# Side-chain choices in a minibinder against ribonuclease VapC

The target is ribonuclease VapC from Cyanophyceae.

Target sequence: MGYLLDTNIVSAFLKQNPEIGLKIRELRYQGQFIGISGITYYEIQRGLLRTNATKKLALFEQFCQDYPILFLDDLRIFQKASEIDADLTRQGRIIQDADILIAATAIAHGLILVSHDSDLTRVKDLQLENWLIA

Starting binder sequence: SLEGRVERMRERYRAAREVIEDPRDLEELERAMRDFEAAYARLVEVANAGLDFDNDEYEEAYNEFFDAMEVRYRLLEEAAALQ

Modelled complex:
Amino acid sequence: MGYLLDTNIVSAFLKQNPEIGLKIRELRYQGQFIGISGITYYEIQRGLLRTNATKKLALFEQFCQDYPILFLDDLRIFQKASEIDADLTRQGRIIQDADILIAATAIAHGLILVSHDSDLTRVKDLQLENWLIA
Amino acid sequence: SLEGRVERMRERYRAAREVIEDPRDLEELERAMRDFEAAYARLVEVANAGLDFDNDEYEEAYNEFFDAMEVRYRLLEEAAALQ
């Protein structure tokens, strides 16, 4: 089983949240895959650069050496994202393109998406966990 | 929660003590457990003082906690293999 971490989870890790730090390390010790989307990388990196957060930039660089980044490099990801968007539109739901693409990445790779965004519970075939509530 | 996860680790420690027969291994586990508890208490103390990741004392306590956790995790996994 593997995990794709949302931007908010990575931000909590960089702020040295002990519950998040423990969870990530426990899963890694169990041999579980843990990764992030290239979209999450972009969102974190741009925020850290905007604030010149040198210490967190170094932590994020180390994080990315330890955990792989999954890119939007497979047509299947875009096909799944298109299906998600169409289905949510028929449900009357508007979700940002970035979140749809991250969810599609998780589904295409058979990963559990870790996010606290409850709107994602409406995405068909998405395995979702929230680490910031429990 | 962090506290809940720590309590589960304490339960694993108590179980490991019952299966370890070599006195040197038991002493190593007990020392690791004392170090872990001290590091956890220090992390809780700095967090209760309102410090966070921007403070060197918090960062040191955070790192010491996870260093102690890694040693303890290894010893507990070794003990679990005896069961």

All structures and binding outcomes here are computational predictions, and none has been tested by experiment.

## The binder's N-terminus and helix 3

Round 1 makes the substitution L2I in binder helix 1, and it is predicted to be deleterious. The leucine rests against target P18 and E19, with a backbone hydrogen bond to E19. The variant cannot be placed reliably on the target, so its contacts are unknown. Isoleucine branches closer to the backbone, which may fit poorly here. The starting design is kept.

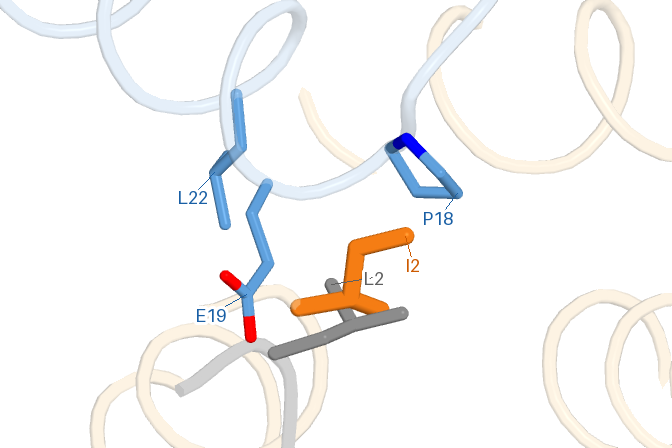
L2I laid onto the earlier pose near target P18, E19 and L22, with the old side chain gray, the new one orange and target residues blue. Dashes in these pictures mark polar contacts in a single prediction; a bond that most other predictions lack is treated as absent in the text.

In round 2, S1F+Y62T+Y73K underperforms the start in silico by a wide margin. Binder S1 only grazes target E19, but the helix 3 tyrosines do more: Y62 lies against target Q16 and hydrogen-bonds to target R25, while Y73 meets target Y29. Removing these rings plausibly costs packing, although the variant has no dependable pose and no single substitution can be blamed.

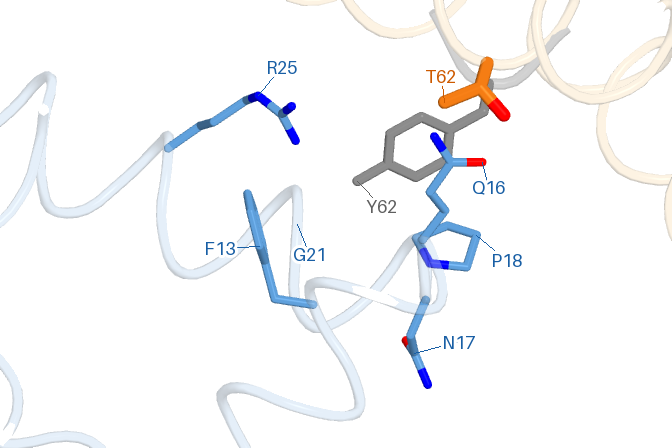
Y62T overlaid on the earlier pose, beside target Q16, P18 and R25.

Round 3 brings E59S+E70D+Y73L to helix 3, a combination that is expected to help. Binder position 59 trades a salt bridge with target K55 for hydrogen bonds to target Q16 and K55. Where binder E70 leaned on target Y29, the shorter D70 forms a salt bridge with target R25, which loses its hydrogen bond to binder Y62. Binder L73 keeps the contact with target Y29, joined by binder E77. Shorter polar side chains may suit the spacing here, but the credit belongs to the whole set, which becomes the best design so far.

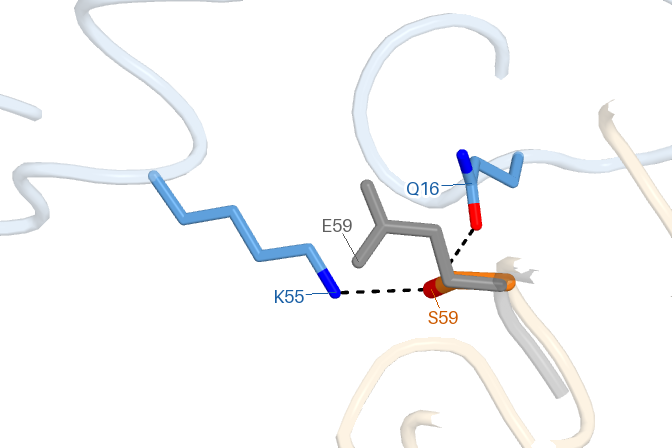
E59S with target Q16 and K55.

## The loop at binder position 53 and the middle of helix 3

F53Q+S59D, in round 4, is predicted to be strongly deleterious. From its loop, binder F53 spreads across target K15, Q16, K55, K56 and L59 and makes a backbone hydrogen bond to K55. Glutamine reaches only target K15 and Q16. On helix 3, binder D59 still hydrogen-bonds to target Q16 but no longer to K55. Letting go of that lysine at both positions may explain the drop, though their effects cannot be separated.

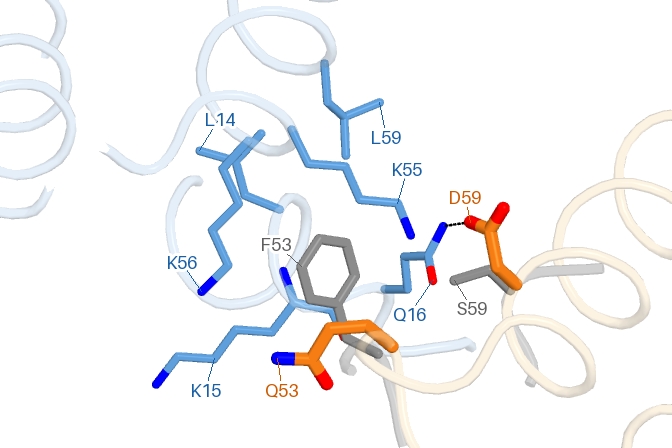
F53Q+S59D among target K15, Q16, K55, K56 and L59.

Round 5 tests F66M alone, and it outperforms the best design so far in silico. The phenylalanine, midway along helix 3, touches target P18, G21, L22 and R25, and methionine keeps all but L22. Elsewhere, binder S1 gains a backbone hydrogen bond to target E19, binder M9 reaches target E26 and binder D70 reaches target Y29, while binder L2 stops packing against target E19. A flexible nonpolar chain may let the helices settle together better than a rigid ring does. M66 is carried forward.

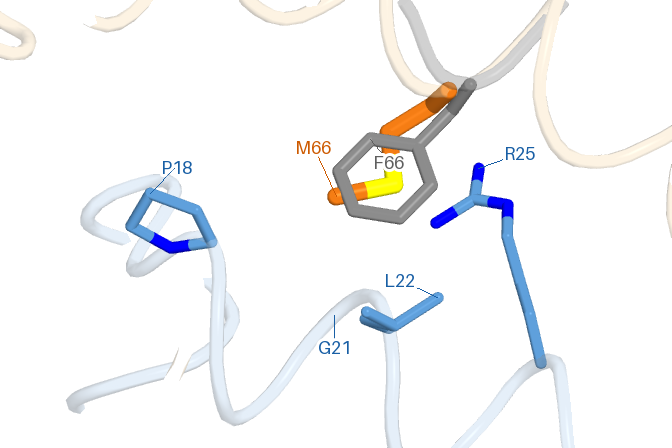
F66M facing target P18, G21, L22 and R25.

Y62H, one turn away on helix 3, is expected to hurt in round 6. Histidine touches target Q16 and P18 just as tyrosine does. Binder N63 gains a hydrogen bond to target Q16, and binder F53 slips off target L59. These shifts do not clearly explain the result, but the smaller, more polar ring may cover the patch less well.

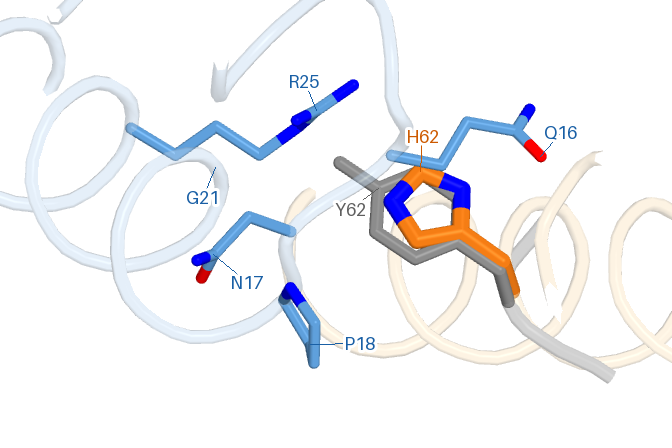
Y62H near target Q16, N17, P18, G21 and R25.

## Around target L22 and K23

Round 7 pairs R5S+M69L and is predicted to be beneficial. In helix 1, binder R5 lies against target L22 and K23 and forms a salt bridge with target E26, but it also puts a positive charge beside that of K23. Serine keeps only the L22 contact, and binder R8 takes over the bridge. In helix 3, L69 touches target L22, as methionine did, and adds target R25. Binder L2 re-engages target E19, while binder M66 leaves target P18.

Reduced charge repulsion and better nonpolar packing are both possible reasons, though binder R8 also sits near target K23. Both substitutions join the best design so far.

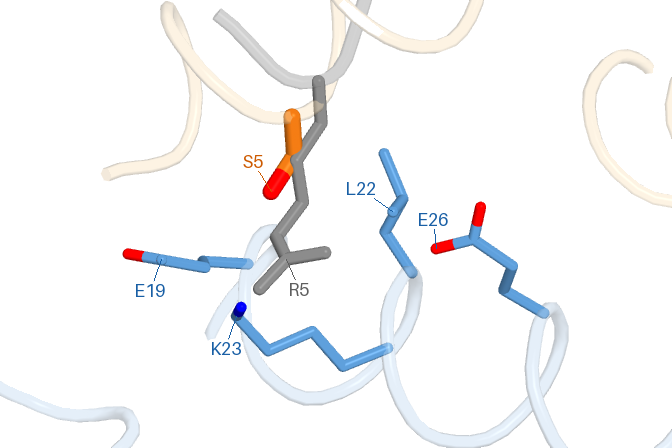
R5S alongside target E19, L22, K23 and E26.

## The target's K15 to E19 stretch

In round 8, S1N+F53E+Y62Q is expected to hurt severely. Beforehand, binder S1 has a backbone hydrogen bond to target E19 and touches target A134, binder F53 covers the patch around target K15 and K56, and binder Y62 sits on target Q16 and P18. No trustworthy pose emerges for the variant. Losing the ring at position 62 is a reasonable suspect given round 6, but it is not isolated here.

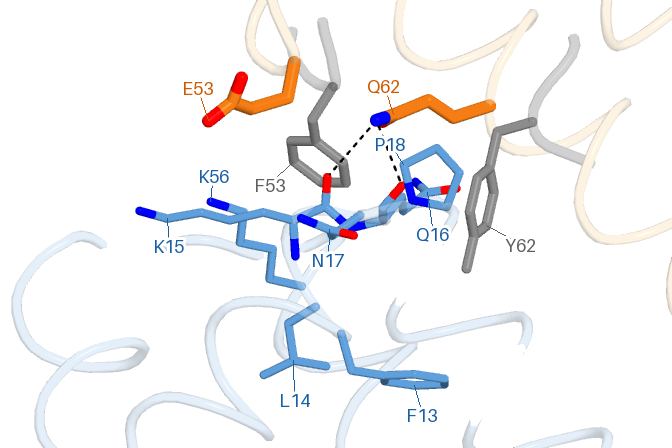
Y62Q and F53E with target K15, Q16, P18 and K56.

F53Y+Y62R greatly underperforms in silico in round 9. Binder Y53 hydrogen-bonds to the backbone of target K15, Q16 and N17, but of the phenylalanine's packing partners it retains only K15. Binder R62 still touches target Q16 and P18, and binder M66 regains P18. However, binder Y58 loses its hydrogen bond to the target Q16 backbone, and binder S59 loses its bonds to target Q16 and K55. The region seems to rearrange, perhaps because arginine is poorly suited to a surface already rich in positive charge.

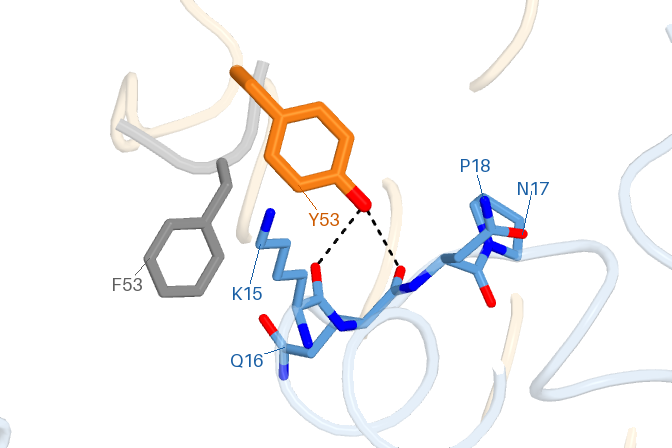
F53Y near target K15, Q16, N17 and P18, with the old binder laid onto the new pose.

Round 10 tries F53W+F65I, which is predicted to be deleterious. Tryptophan keeps target K15, Q16 and K56 but, despite its size, misses K55 and L59. On helix 3, binder position 65 moves from target P18 to target L22. Helix 1 is affected too: binder L2 and S5 lose packing against target E19 and L22 respectively, and the salt bridge to target E26 passes from binder R8 to binder R72. Either substitution could be behind this altered seating.

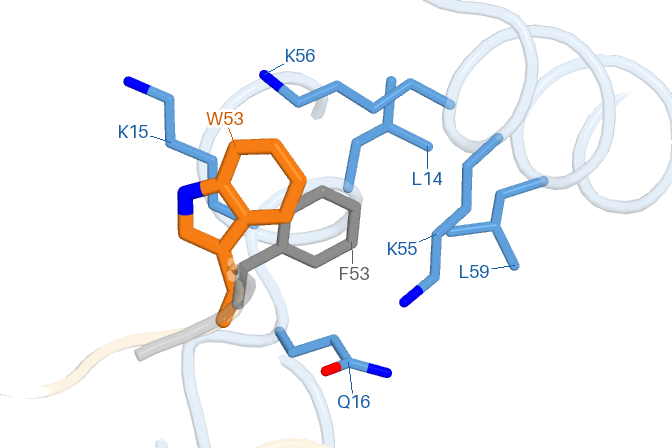
F53W surrounded by target K15, Q16, K55, K56 and L59.

With S1N+F65D, round 11 is expected to hurt a great deal. Binder S1 had contacted target E19 and A134, and binder F65 had rested on target P18. The variant's placement is too uncertain to read contacts from. Aromatic rings generally pack well against proline, whereas aspartate is costly to take out of water, so F65D is a plausible cause, though S1N may contribute.

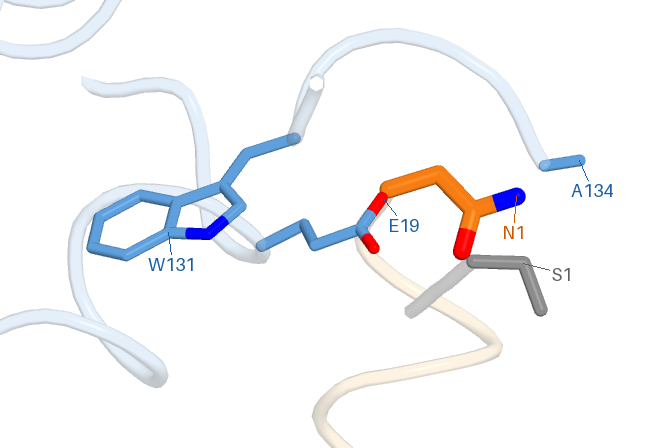
S1N superimposed on the earlier pose, near target E19, W131 and A134.

## Along the target helix from P18 to E26

Round 12 combines L2F+R8G+L69I, and the variant underperforms in silico. Binder F2 keeps the leucine's contacts and adds target L22, while binder I69 still meets target L22 and R25. Glycine at binder position 8 gives up the salt bridge to target E26 and makes no lasting contact. Binder S5, M9 and F65 also lose their packing, although M66 picks up target P18. The missing bridge and glycine's tendency to loosen a helix may both matter, but the other substitutions cannot be cleared.

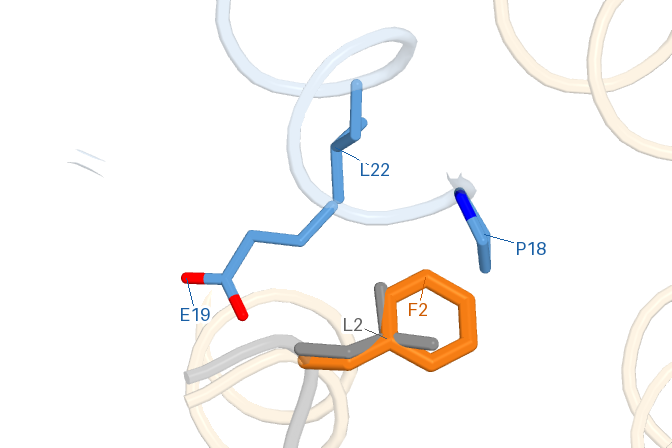
L2F next to target P18, E19 and L22.

The single substitution M66H in round 13 is predicted to be highly deleterious. Methionine lies against target G21 and R25. Histidine keeps these, adds target P18 and hydrogen-bonds to the backbone of target P18 and L22, while binder F65 loses its hold on P18. The contacts alone would not suggest so large a drop. Burying a polar ring against this helix may cost more than its hydrogen bonds return, a reminder that added contacts need not improve a design.

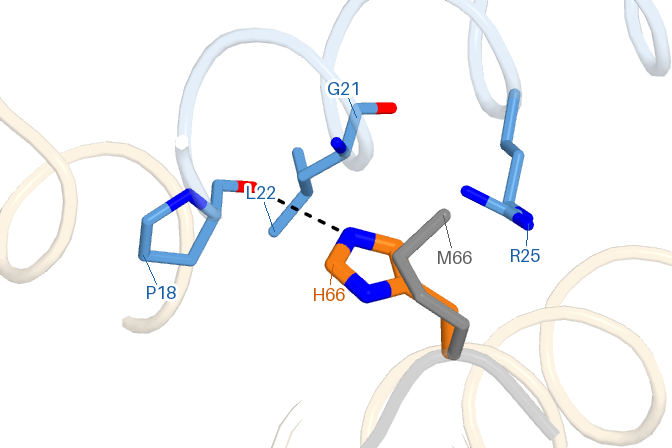
M66H against target P18, G21, L22 and R25.

S1M+Y62T+L69Y, in round 14, underperforms badly in silico. It replaces the binder's serine by target E19, its tyrosine on target Q16 and P18, and its leucine on target L22 and R25. With no reliable model of the complex, the reasons are conjecture: threonine may leave a gap at position 62, and tyrosine may crowd position 69.

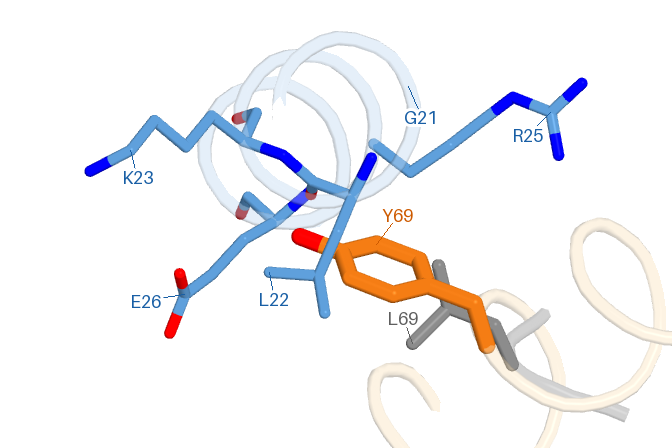
L69Y placed on the earlier pose, by target G21, L22, R25 and E26.

## The binder loop and the C-terminal part of helix 3

Round 15 introduces F53E+E77Q and is predicted to be neutral. Binder E53 loses target K55 and L59 but stays against K15, Q16 and K56, forming a salt bridge with K56. Binder E77 touched target Y29 and Q30, whereas Q77 keeps Y29 and hydrogen-bonds to its backbone. Binder D70 and R74 come away from that tyrosine. Charge pairing may make up for the lost ring, which suggests that F53E alone does not account for round 8. Neither substitution is kept.

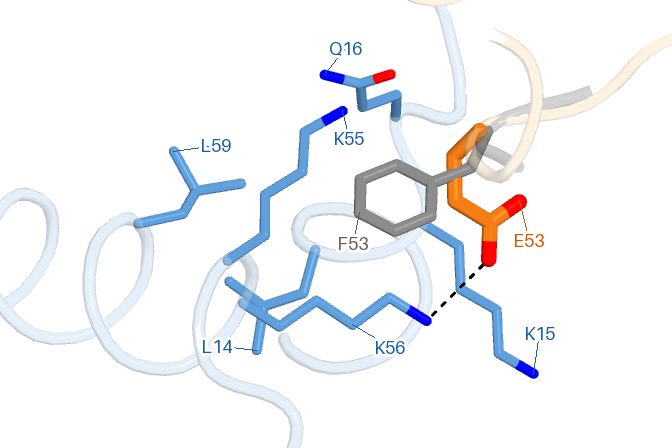
F53E amid target K15, Q16, K55, K56 and L59.

In round 16, S1G+F53Y is expected to make little difference. Binder G1 loses the backbone hydrogen bond to target E19 and only brushes the surface. Binder Y53 packs against target K15, Q16 and K56, preserves the backbone bond to target K55 and adds a hydrogen bond to K56. The serine's contacts appear dispensable, at least in this pairing. The round 7 design remains the best so far.

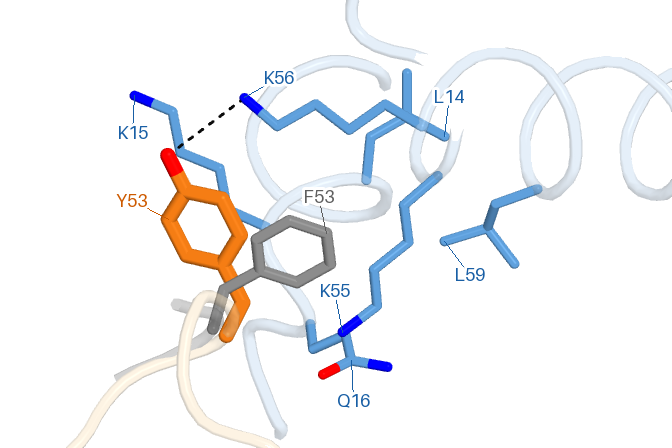
F53Y with target K15, Q16, K55 and K56.

R72L, on helix 3, outperforms the best design so far in silico in round 17. Neither arginine nor leucine makes a persistent contact with the target here, so the contacts do not explain the gain. An indirect effect on the binder's own packing or charge is possible. L72 is carried forward.

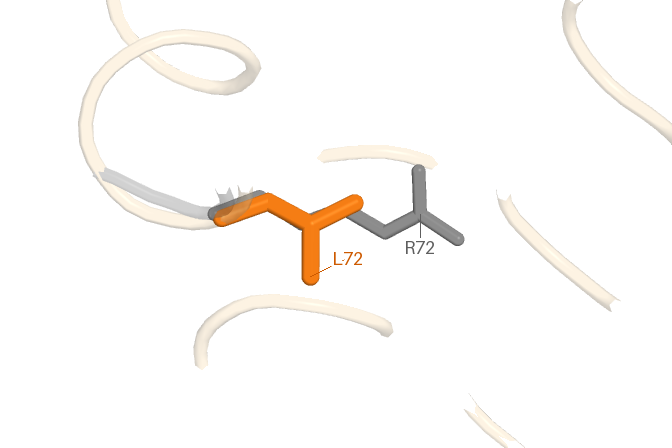
R72L, with no target residue close enough to be drawn.

Round 18 tests F53Y by itself, and it is predicted to be neutral. Tyrosine holds on to target K15, Q16 and K56 while giving up K55 and L59, so those contacts from the loop seem not to be essential. Together with round 16, this points to Y62R, or its pairing with F53Y, as the likely problem in round 9. F53 stays.

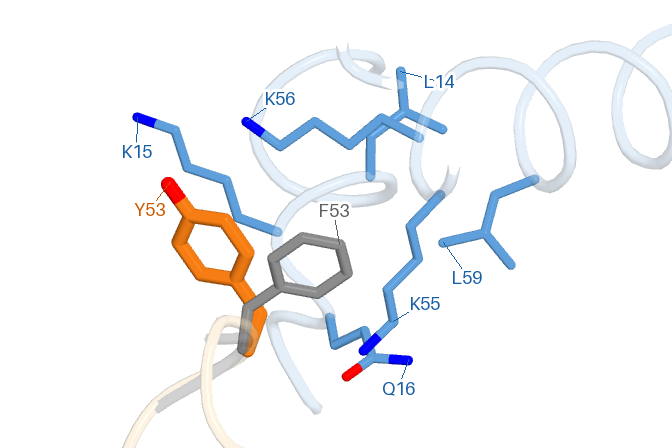
F53Y beside target L14, K15, Q16, K55, K56 and L59.

## The interface as a whole

The best design overall comes from round 17. It carries R5S+E59S+F66M+M69L+E70D+R72L+Y73L and far outperforms the start in silico, with a confidently predicted interface.

Final binder sequence: SLEGSVERMRERYRAAREVIEDPRDLEELERAMRDFEAAYARLVEVANAGLDFDNDEYSEAYNEFMDALDVLLRLLEEAAALQ

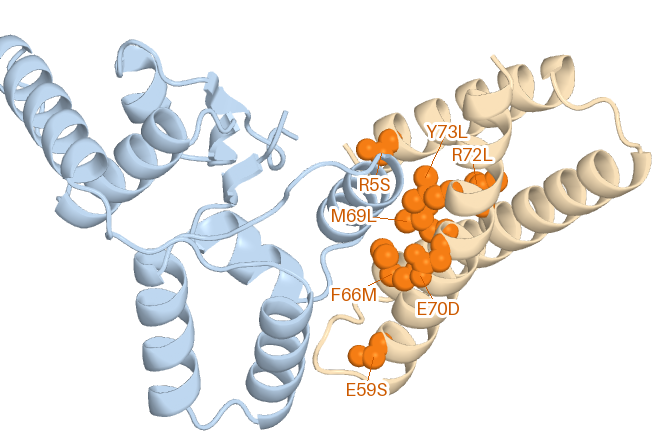
The whole final complex, with the target pale blue, the binder pale orange and side chains that differ from the start as orange spheres.

The predictions favor a binder that covers the target helix around P18, G21, L22 and R25 with largely nonpolar side chains. Binder L2, L43, Y62 and F65 gather around target P18, while binder M66 and L69 continue along the helix. Single substitutions give the clearest preferences: leucine over isoleucine at position 2, tyrosine over histidine at 62, and methionine over phenylalanine or histidine at 66. Leucine is also preferred to arginine at 72, without any steady target contact.

Around this core, the favored design matches the target's polar groups. Binder R8 and R12 pair with target E26, binder D70 pairs with target R25, binder Y58 bonds to the target Q16 backbone, and binder S59 bonds to target Q16 and K55. A small serine occupies binder position 5, and binder L73 lies against target R25, E26 and Y29. Support for S5, S59, L69, D70 and L73 comes only from combined substitutions. Binder position 53 is more permissive, with phenylalanine, tyrosine and, alongside E77Q, glutamate faring alike when they reach target K15, Q16 and K56.

The predictions argue against replacing binder Y62 or F65, since every variant that does so underperforms, and against polar side chains at 65 or 66. More tentatively, they disfavor glycine at binder position 8 and combinations that disrupt the hydrogen bonds from binder Y58 and S59 to the target.